# Changing a minibinder against a SET domain methyltransferase

The surface this binder covers is made of loops and nearby helices, with several tyrosines, accessible backbone groups and scattered charges. It belongs to a SET domain-containing protein-lysine N-methyltransferase from Alphaproteobacteria. Every structure and binding outcome here is a computer prediction rather than a measurement.

Target sequence: MMTVRAQLKESPIEGIGVFAAEPVKAGQVVWEFNPDFDKEISREFYEAATGRLREYLDRYSYFKPGDDSVLVLEGDEGRYLNHTSKPNTDFSGWPVAVALRDIAVGEEITCDYSTFCPGFELY

Starting binder: SEKEKVFKLAYEILRESDNSEEILSKASELKSDPEKKEAAEILEDLIENEKKSIKSVFHYVSKKLRELAQ

The two are predicted to dock like this:
């Protein structure tokens, strides 16, 4: 879940983005997986899913880093975090993400999806 | 596998791009290369024909890679 106050707004990147609602310091934790809050979906359930459910899971869920039998669907604003090649957060330490630099109120919080999704090495 | 190579190339394009215009521009440049054409066509189909967001395309391609790598 997001561990900083965030607001959903229209994003110049695409669609809805996540914006800081409080000042964030470099190195501050901005997101942490919470197994009591964030949803874990079995791979079997995902593979059997159809229609709007499947479309939603395709868009917002990802395989859990280190566990191909489970997908993660984040429980809050975190599912809307947009990708950039030069993000202001670091998700490579999944299940914890930190700010790479100070993030001002009203600034979009972004990540590099490749650091946690797919959760495997491509080399 | 040949399928895995195709999705790896699509994934690299997605990772390096910051918007749909950039993805489509890179895909267009690759269509003249027979080894890269299929990756370009997958990205174009998902974005232009299926109207999927970058978020959806990224997660779809990532899941395909994970499935192909077992």
């Amino acid at each position: 879940m997001m561990t900083v106050r965030a607001q959903l707004k229209e994003s110049p990147i695409e669609g809805i983005g996540v914006f800081a609602a409080e000042p964030v310091k470099a190195g501050q934790v901005v997101w942490e997986f919470n197994p009591d809050f964030d949803k874990e979906i079995s791979r079997e359930f995902y593979e059997a899913a159809t229609g709007r459910l499947r479309e939603y899971l395709d868009r917002y869920s990802y395989f859990k880093p280190g566990d191909d039998s489970v997908l993660v669907l984040e429980g809050d604003e975190g599912r809307y975090l947009n990708h950039t090649s030069k993000p202001n957060t670091d998700f490579s330490g999944w299940p914890v993400a930190v700010a790479l630099r100070d993030i001002a109120v009203g600034e979009e919080i972004t990540c590099d999806y490749s650091t946690f999704c797919p959760g495997f090495e491509l080399y | 596998s040949e399928k895995e190579k195709v999705f790896k190339l699509a994934y690299e394009i997605l990772r390096e791009s910051d918007n749909s215009e950039e993805i489509l521009s890179k895909a267009s440049e690759l269509k003249s290369d027979p080894e890269k054409k299929e990756a370009a066509e997958i990205l174009e189909d998902l974005i232009e024909n299926e109207k999927k967001s970058i978020k959806s395309v990224f997660h779809y391609v990532s899941k395909k890679l994970r499935e192909l790598a077992q």

The 70-residue binder lays its fourth helix across this surface, with support from helix 1 and the following loop. Each variant is built from the running best, initially this starting design, and compared with it.

## Variant 1: Ile54Ala

The binder's Ile54, in helix 4, rests against target Glu14 and hydrogen-bonds to it through the backbone. With alanine there, computed binding is about the same, and the change is set aside. The side-chain contact disappears but the backbone bond survives, suggesting that bulk matters little here.

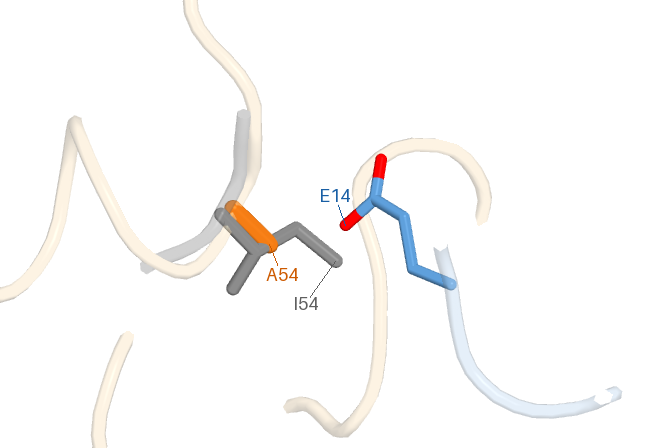
Ile54Ala beside target Glu14, with the old side chain gray, the new one orange and target residues blue. Here and below, any dashes link polar atoms that lie close in one sampled model; only those that persist from model to model count as bonds in the text.

## Variant 2: Ser53Ile

Isoleucine replaces Ser53, a binder loop residue that only grazes target Glu14 and Arg59. The modelled interaction gets weaker. The new side chain does lean on target Arg59, so the contacts leave the decline unexplained.

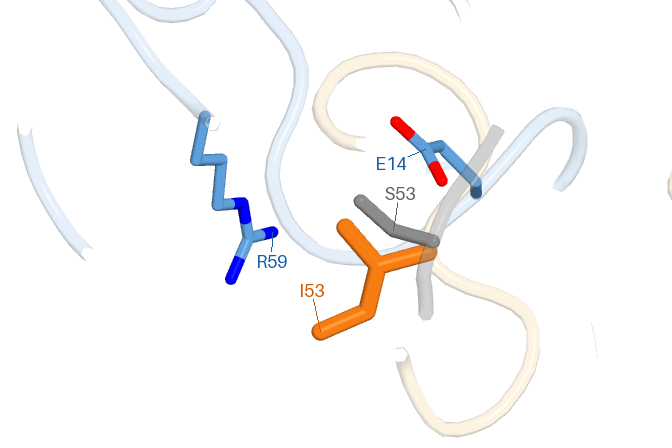
Ser53Ile with target Glu14 and Arg59.

## Variant 3: Phe58Arg, Lys63Arg and Leu65Ile

These changes all fall in helix 4. The binder's Phe58 lies against target His83, Tyr113 and Ser114, while Leu65 skims target Leu122. Its Lys63 runs along target Tyr46, Phe63 and Leu71 and hydrogen-bonds to the backbone of Asp58 and Ser61.

Computed binding goes down sharply, and the binder cannot be placed reliably. Losing an aromatic ring or crowding the lysine's site could each be responsible.

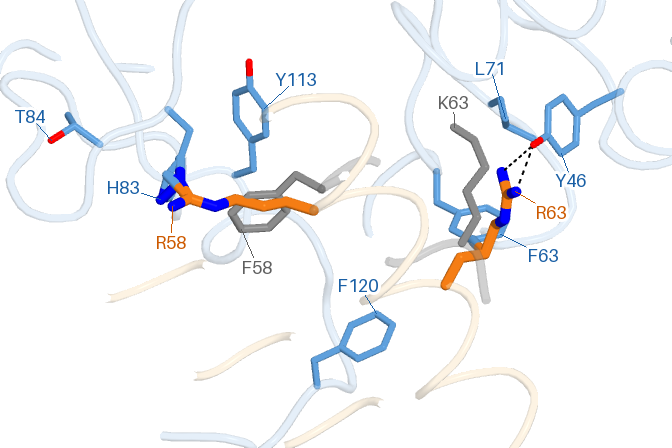
Lys63Arg and Phe58Arg among target Tyr46, Phe63, His83 and Tyr113.

## Variant 4: Tyr11Asn, Lys55Ile and Lys63Ser

The binder's Tyr11, in helix 1, touches target Ser114 and Pro118 and bonds to the backbone of Cys117. Its Lys55, in helix 4, sits among target Tyr60, Tyr80 and Tyr113, hydrogen-bonding to Tyr113 and the backbone of Tyr80 and Leu81. Both change along with Lys63, the binder's link to target Asp58 and Ser61.

The variant comes out far behind in the prediction, with no dependable placement. Isoleucine has no side-chain hydrogen bond donor and serine lacks lysine's reach, so both lysine anchors are probably lost.

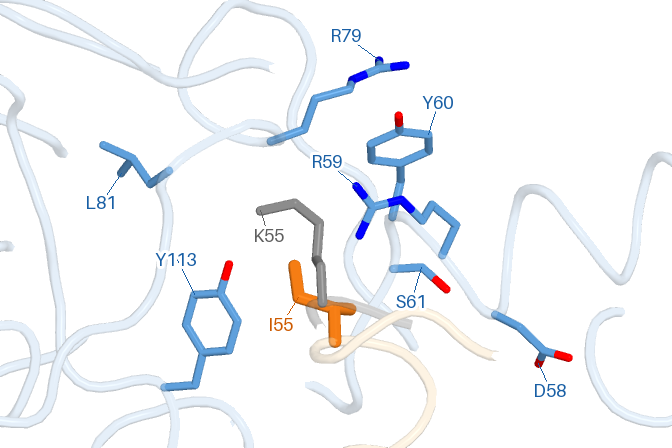
Lys55Ile near target Tyr60, Leu81 and Tyr113.

## Variant 5: Arg15Asn, Lys55Leu and Leu65Asp

In helix 1, the binder's Arg15 touches target Ser114 and bonds through its backbone to His83. It changes together with Lys55, amid the target's tyrosines, and Leu65, near target Leu122. The combination is predicted to impair binding severely, leaving the pose uncertain. Leucine cannot reproduce lysine's side-chain hydrogen bonds, though the other changes may contribute.

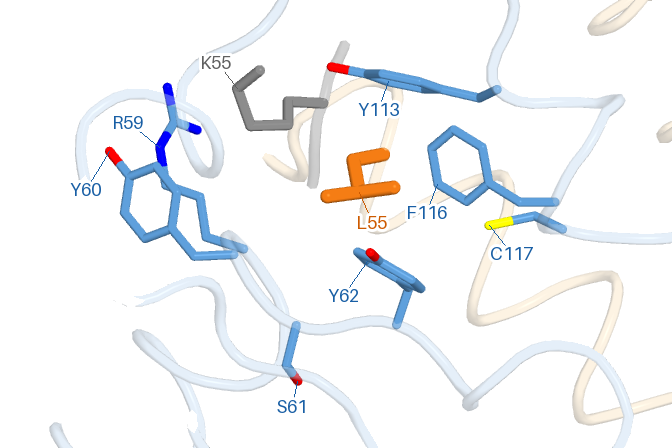
Lys55Leu with target Tyr60, Tyr62 and Tyr113.

## Variant 6: Glu50Gln

Glutamine removes the charge from the binder's Glu50, a helix 3 residue with no lasting target contact. The modelled interaction holds about level, so glutamate stays. Glutamine finds no steady partner either.

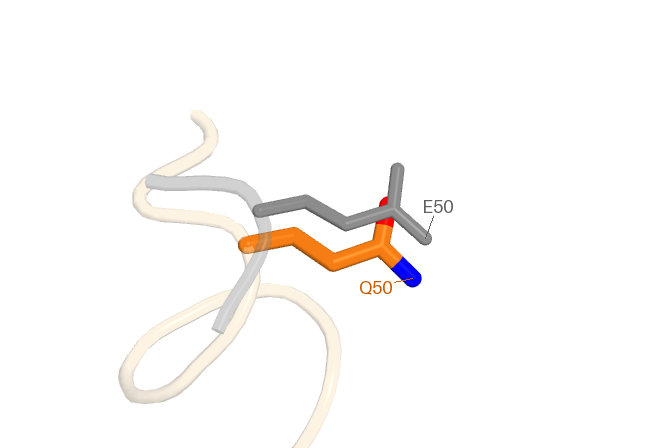
Glu50Gln, with no target residue close enough to draw.

## Variant 7: Lys55Glu, Arg66Trp and Glu67Val

Late in helix 4, the binder's Arg66 forms a salt bridge with target Asp68 and touches Phe63, Pro118 and Phe120. Its Glu67 sits near the like charge of target Glu47. Both become hydrophobic, while Lys55, bonded to the target backbone, reverses charge.

Computed binding drops steeply, and no trustworthy arrangement emerges. One plausible cause is that glutamate at position 55 would repel the backbone oxygens that suit lysine.

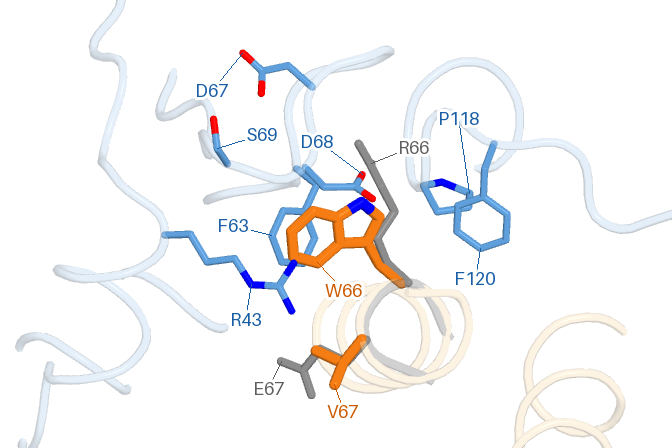
Arg66Trp and Glu67Val laid onto the earlier design's pose, near target Arg43, Phe63 and Asp68.

## Variant 8: Ile54Lys

Lysine replaces the binder's Ile54 next to target Glu14. This variant comes out behind in the prediction. The backbone bond remains, but no salt bridge forms despite the opposite charges. Alanine tolerates the same loss of packing, so lysine's length or charge may be the burden.

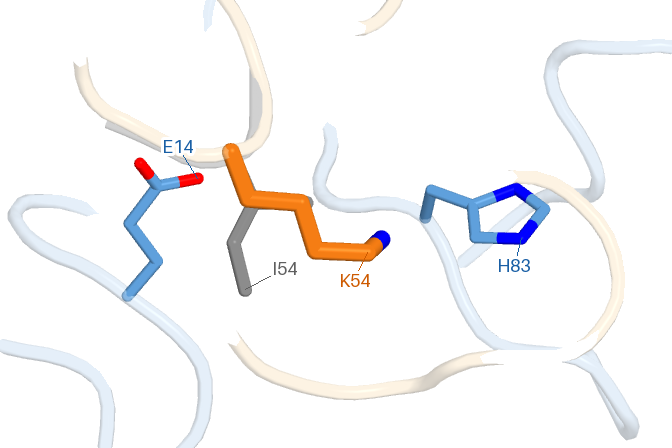
Ile54Lys beside target Glu14 and His83.

## Variant 9: Lys52Met, Ser56Glu and His59Arg

The binder's loop residue Lys52 has no regular partner. In helix 4, Ser56 touches target Arg59, and His59 lies against target Tyr60, Tyr62, Tyr113 and Cys117. With all three replaced, the modelled interaction gets stronger, and this becomes the running best.

Met52 now rests on target Arg59, while Glu56 forms a salt bridge with that arginine and a hydrogen bond to target Tyr60. The binder's own Arg59 bonds to target Tyr113 and the backbone of target Arg59 and Arg79. Charge pairing and added hydrogen bonds probably help, but no single change can take the credit.

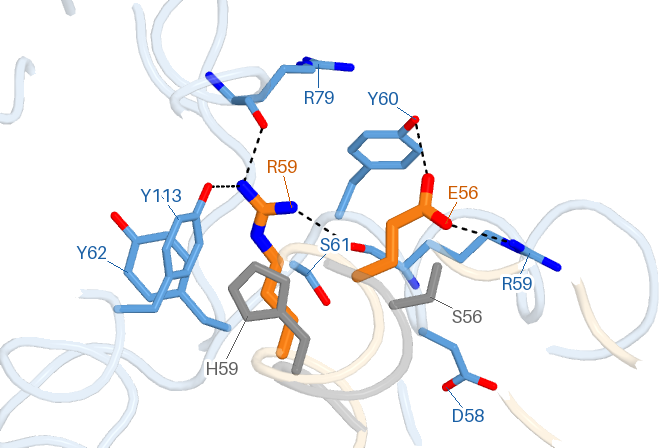
His59Arg and Ser56Glu with target Arg59, Tyr60, Arg79 and Tyr113.

## Variant 10: Glu67Leu

The binder's Glu67, touching target Phe63 and still close to Glu47, becomes leucine. Computed binding goes up, and the change is carried forward. Leucine fits against both target residues, likely relieving repulsion while giving the aromatic ring a nonpolar neighbour.

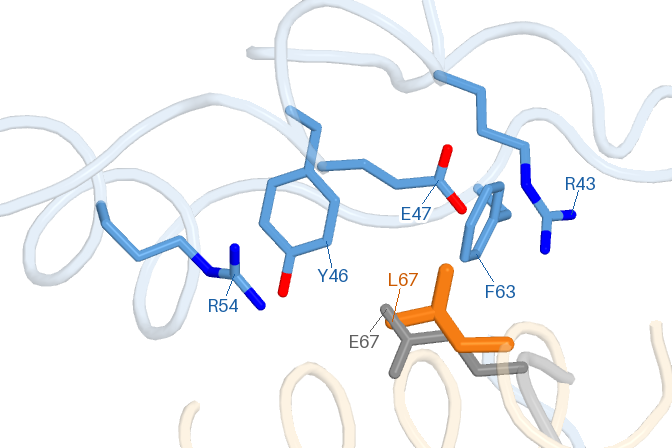
Glu67Leu near target Glu47 and Phe63.

## Variant 11: Tyr11Phe, Glu50His and Arg59Met

The binder's Tyr11 bonds to the backbone of target Cys117, and Glu50 now makes a salt bridge with target Arg59. Binder Arg59 holds target Tyr113 and nearby backbone. Replacing all three is predicted to impair binding greatly.

Phe11 touches target Ser114, His50 keeps only a backbone bond, and Met59 settles among the target's aromatic rings. The side-chain polar links at all three positions vanish, and packing apparently cannot compensate.

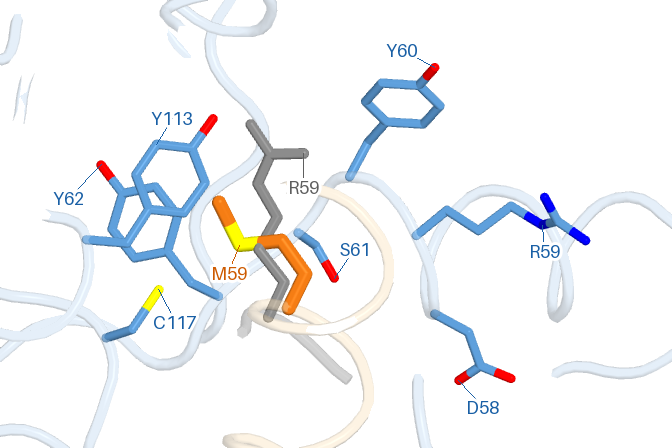
Arg59Met among target Tyr60, Tyr62 and Tyr113.

## Variant 12: Ile54Val, Tyr60Phe and Lys63Glu

Here the binder's Ile54 touches target His83, and its Tyr60, also in helix 4, meets target Asp58. Its Lys63 bonds to the backbone of target Leu57, Asp58 and Ser61. After the changes, the modelled interaction gets much weaker.

The pose shifts: Val54 touches target Glu14, Phe60 has no stable partner, and Glu63 retains only target Phe63. Charge reversal at position 63 is the likeliest cause, though it is not tested alone.

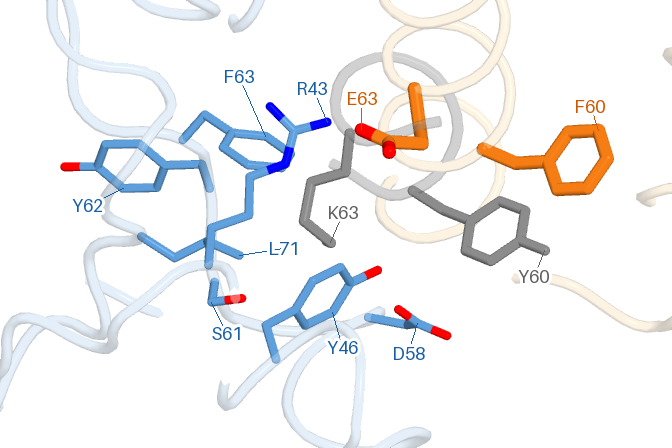
Lys63Glu and Tyr60Phe with target Asp58, Ser61 and Phe63.

## Variant 13: Glu21Lys, Ser53Ile and Arg66Val

The binder's Glu21, in helix 2, makes no persistent target contact. Ser53 touches target Glu14, and Arg66 lies against target Phe63 and Asp68, now without its salt bridge. The variant comes out ahead in the prediction and becomes the running best.

Val66 keeps both neighbours and adds target Tyr123, Ile53 rests on target Glu14, and Lys21 stays unengaged. Binder Ser20 also gains a backbone bond to target Glu14. Added packing may help, but Ser53Ile alone lowers computed binding in variant 2, so either its context matters or the other changes outweigh it.

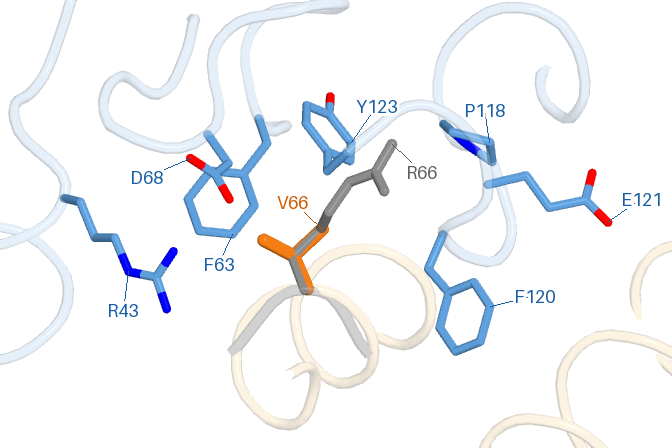
Arg66Val beside target Phe63, Asp68 and Tyr123.

## Variant 14: Leu65Ile

The binder's Leu65, now touching target Gly119, becomes isoleucine. Computed binding hardly moves, and leucine stays. The contact is lost, suggesting it is dispensable and that variant 3 suffers mainly from its other changes.

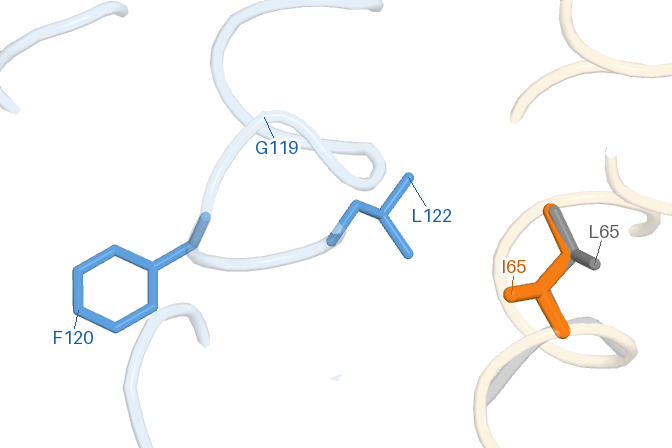
Leu65Ile near target Gly119, Phe120 and Leu122.

## Variant 15: Lys36Tyr

Tyrosine replaces Lys36, a binder residue in helix 3 without a steady target partner. The prediction is essentially a tie, so the running best stands. Tyrosine also stays out of the interface, which probably explains the result.

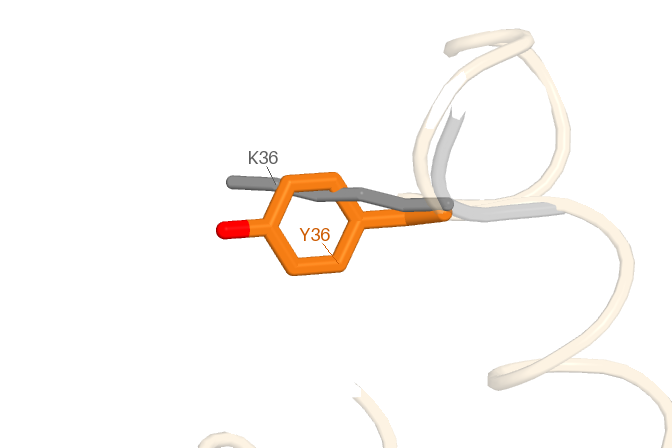
Lys36Tyr, with no target residue near enough to show.

## Variant 16: Glu50Gly, Glu56Asn and Leu65Ser

Both binder glutamates engage target Arg59, Glu50 through its backbone and Glu56 by a salt bridge, while Leu65 meets target Gly119. The modelled interaction is about as strong after the changes, which are not kept.

Gly50 preserves the backbone bond, Asn56 bonds to the backbone of target Arg59, and Ser65 touches target Gly119 and Phe120. The new contacts may offset the missing salt bridge.

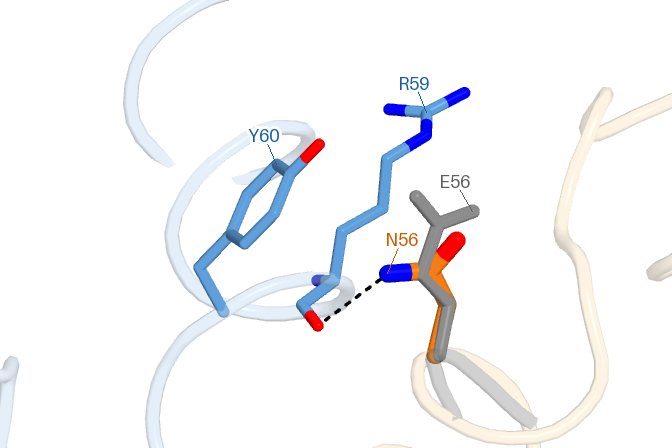
Glu56Asn with target Arg59 and Tyr60.

## Variant 17: Ile54Ala

Alanine again replaces the binder's Ile54, which now leans on target His83. Computed binding stays level, and isoleucine is retained. The backbone bond to target Glu14 persists, again suggesting that a large side chain is unnecessary.

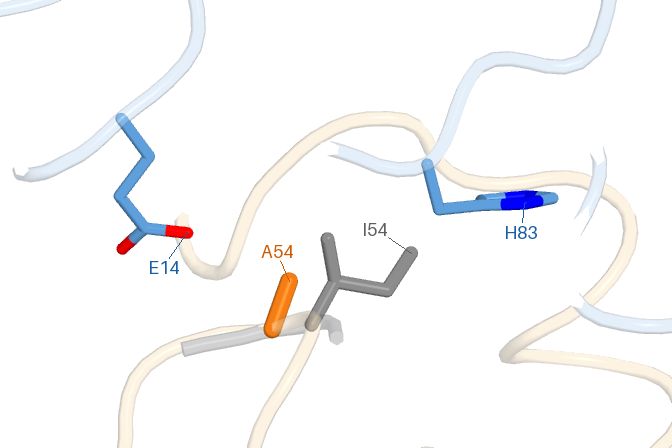
Ile54Ala near target Glu14 and His83.

## Variant 18: Glu56Asp, Arg59Tyr and Ser62Trp

The binder's Ser62, in helix 4, touches target Cys117 and bonds to the backbone of Pro118. It changes alongside Glu56, paired with target Arg59, and binder Arg59, bonded to target Tyr113 and backbone. The variant falls far behind in the prediction.

Asp56 keeps the salt bridge. Tyr59 and Trp62 both press against target Tyr62 and Cys117, but their predecessors' hydrogen bonds are gone. As in variant 11, bulk seems a poor substitute for polar bonds.

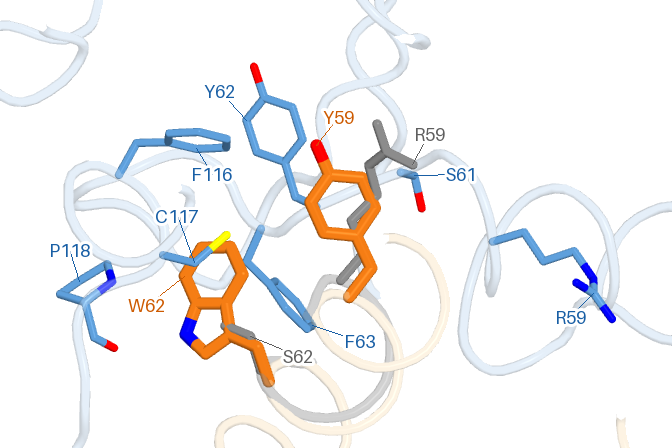
Arg59Tyr and Ser62Trp among target Tyr62, Phe116, Cys117 and Pro118.

## Variant 19: Ser20Lys, Lys55Leu and Glu56Leu

The binder's Ser20, in helix 2, hydrogen-bonds to target Glu14. Lys55 bonds to target Asn82 and the backbone of Ile16 and Tyr80, and Glu56 pairs with target Arg59. Computed binding plunges with these changes, and the binder's position becomes uncertain. The leucines cannot supply the old polar links, which is a likely reason.

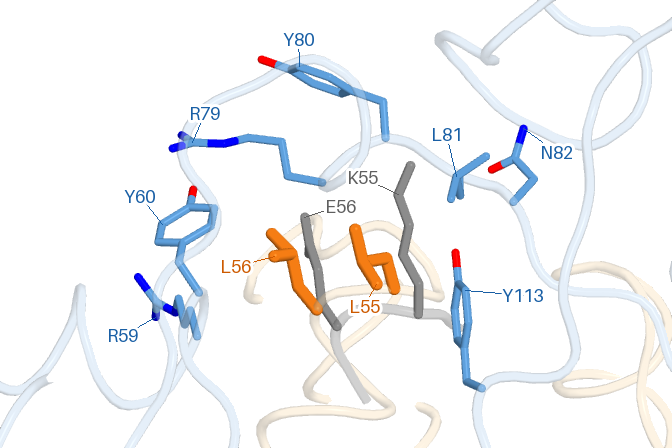
Lys55Leu and Glu56Leu with target Arg59, Tyr80, Asn82 and Tyr113.

## The resulting design

Variant 13 is the overall best, with predicted binding far stronger than the start and a confidently modelled interface. It carries Glu21Lys, Lys52Met, Ser53Ile, Ser56Glu, His59Arg, Arg66Val and Glu67Leu.

Final binder: SEKEKVFKLAYEILRESDNSKEILSKASELKSDPEKKEAAEILEDLIENEKMIIKEVFRYVSKKLVLLAQ

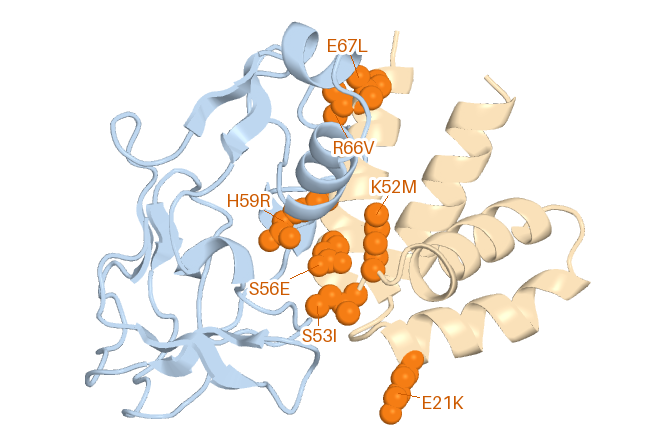
The whole final complex, with the target pale blue, the binder pale orange and side chains that differ from the start as orange spheres.

## What this target wants from a binder

The predictions favor long, positively charged hydrogen bond donors along helix 4. The binder's Lys55, Arg59 and Lys63 lie against the target's aromatic rings and bond to its backbone. Every variant replacing one of them loses much of its computed binding, although each carries other changes too. Binder Tyr11, Phe58 and Ser62 appear worth keeping, with the same caveat.

Around that core, the predictions favor leucine over glutamate at binder position 67, near target Glu47. They also accommodate glutamate or asparagine at 56 and hydrophobic side chains at 52 and 66. Positions 36 and 65 look tolerant, and 54 accepts alanine.

The changes to avoid, on this modelled evidence, are lysine at binder position 54, acids at 55 or 63, and nonpolar or aromatic replacements that give up hydrogen bonds to the target's backbone.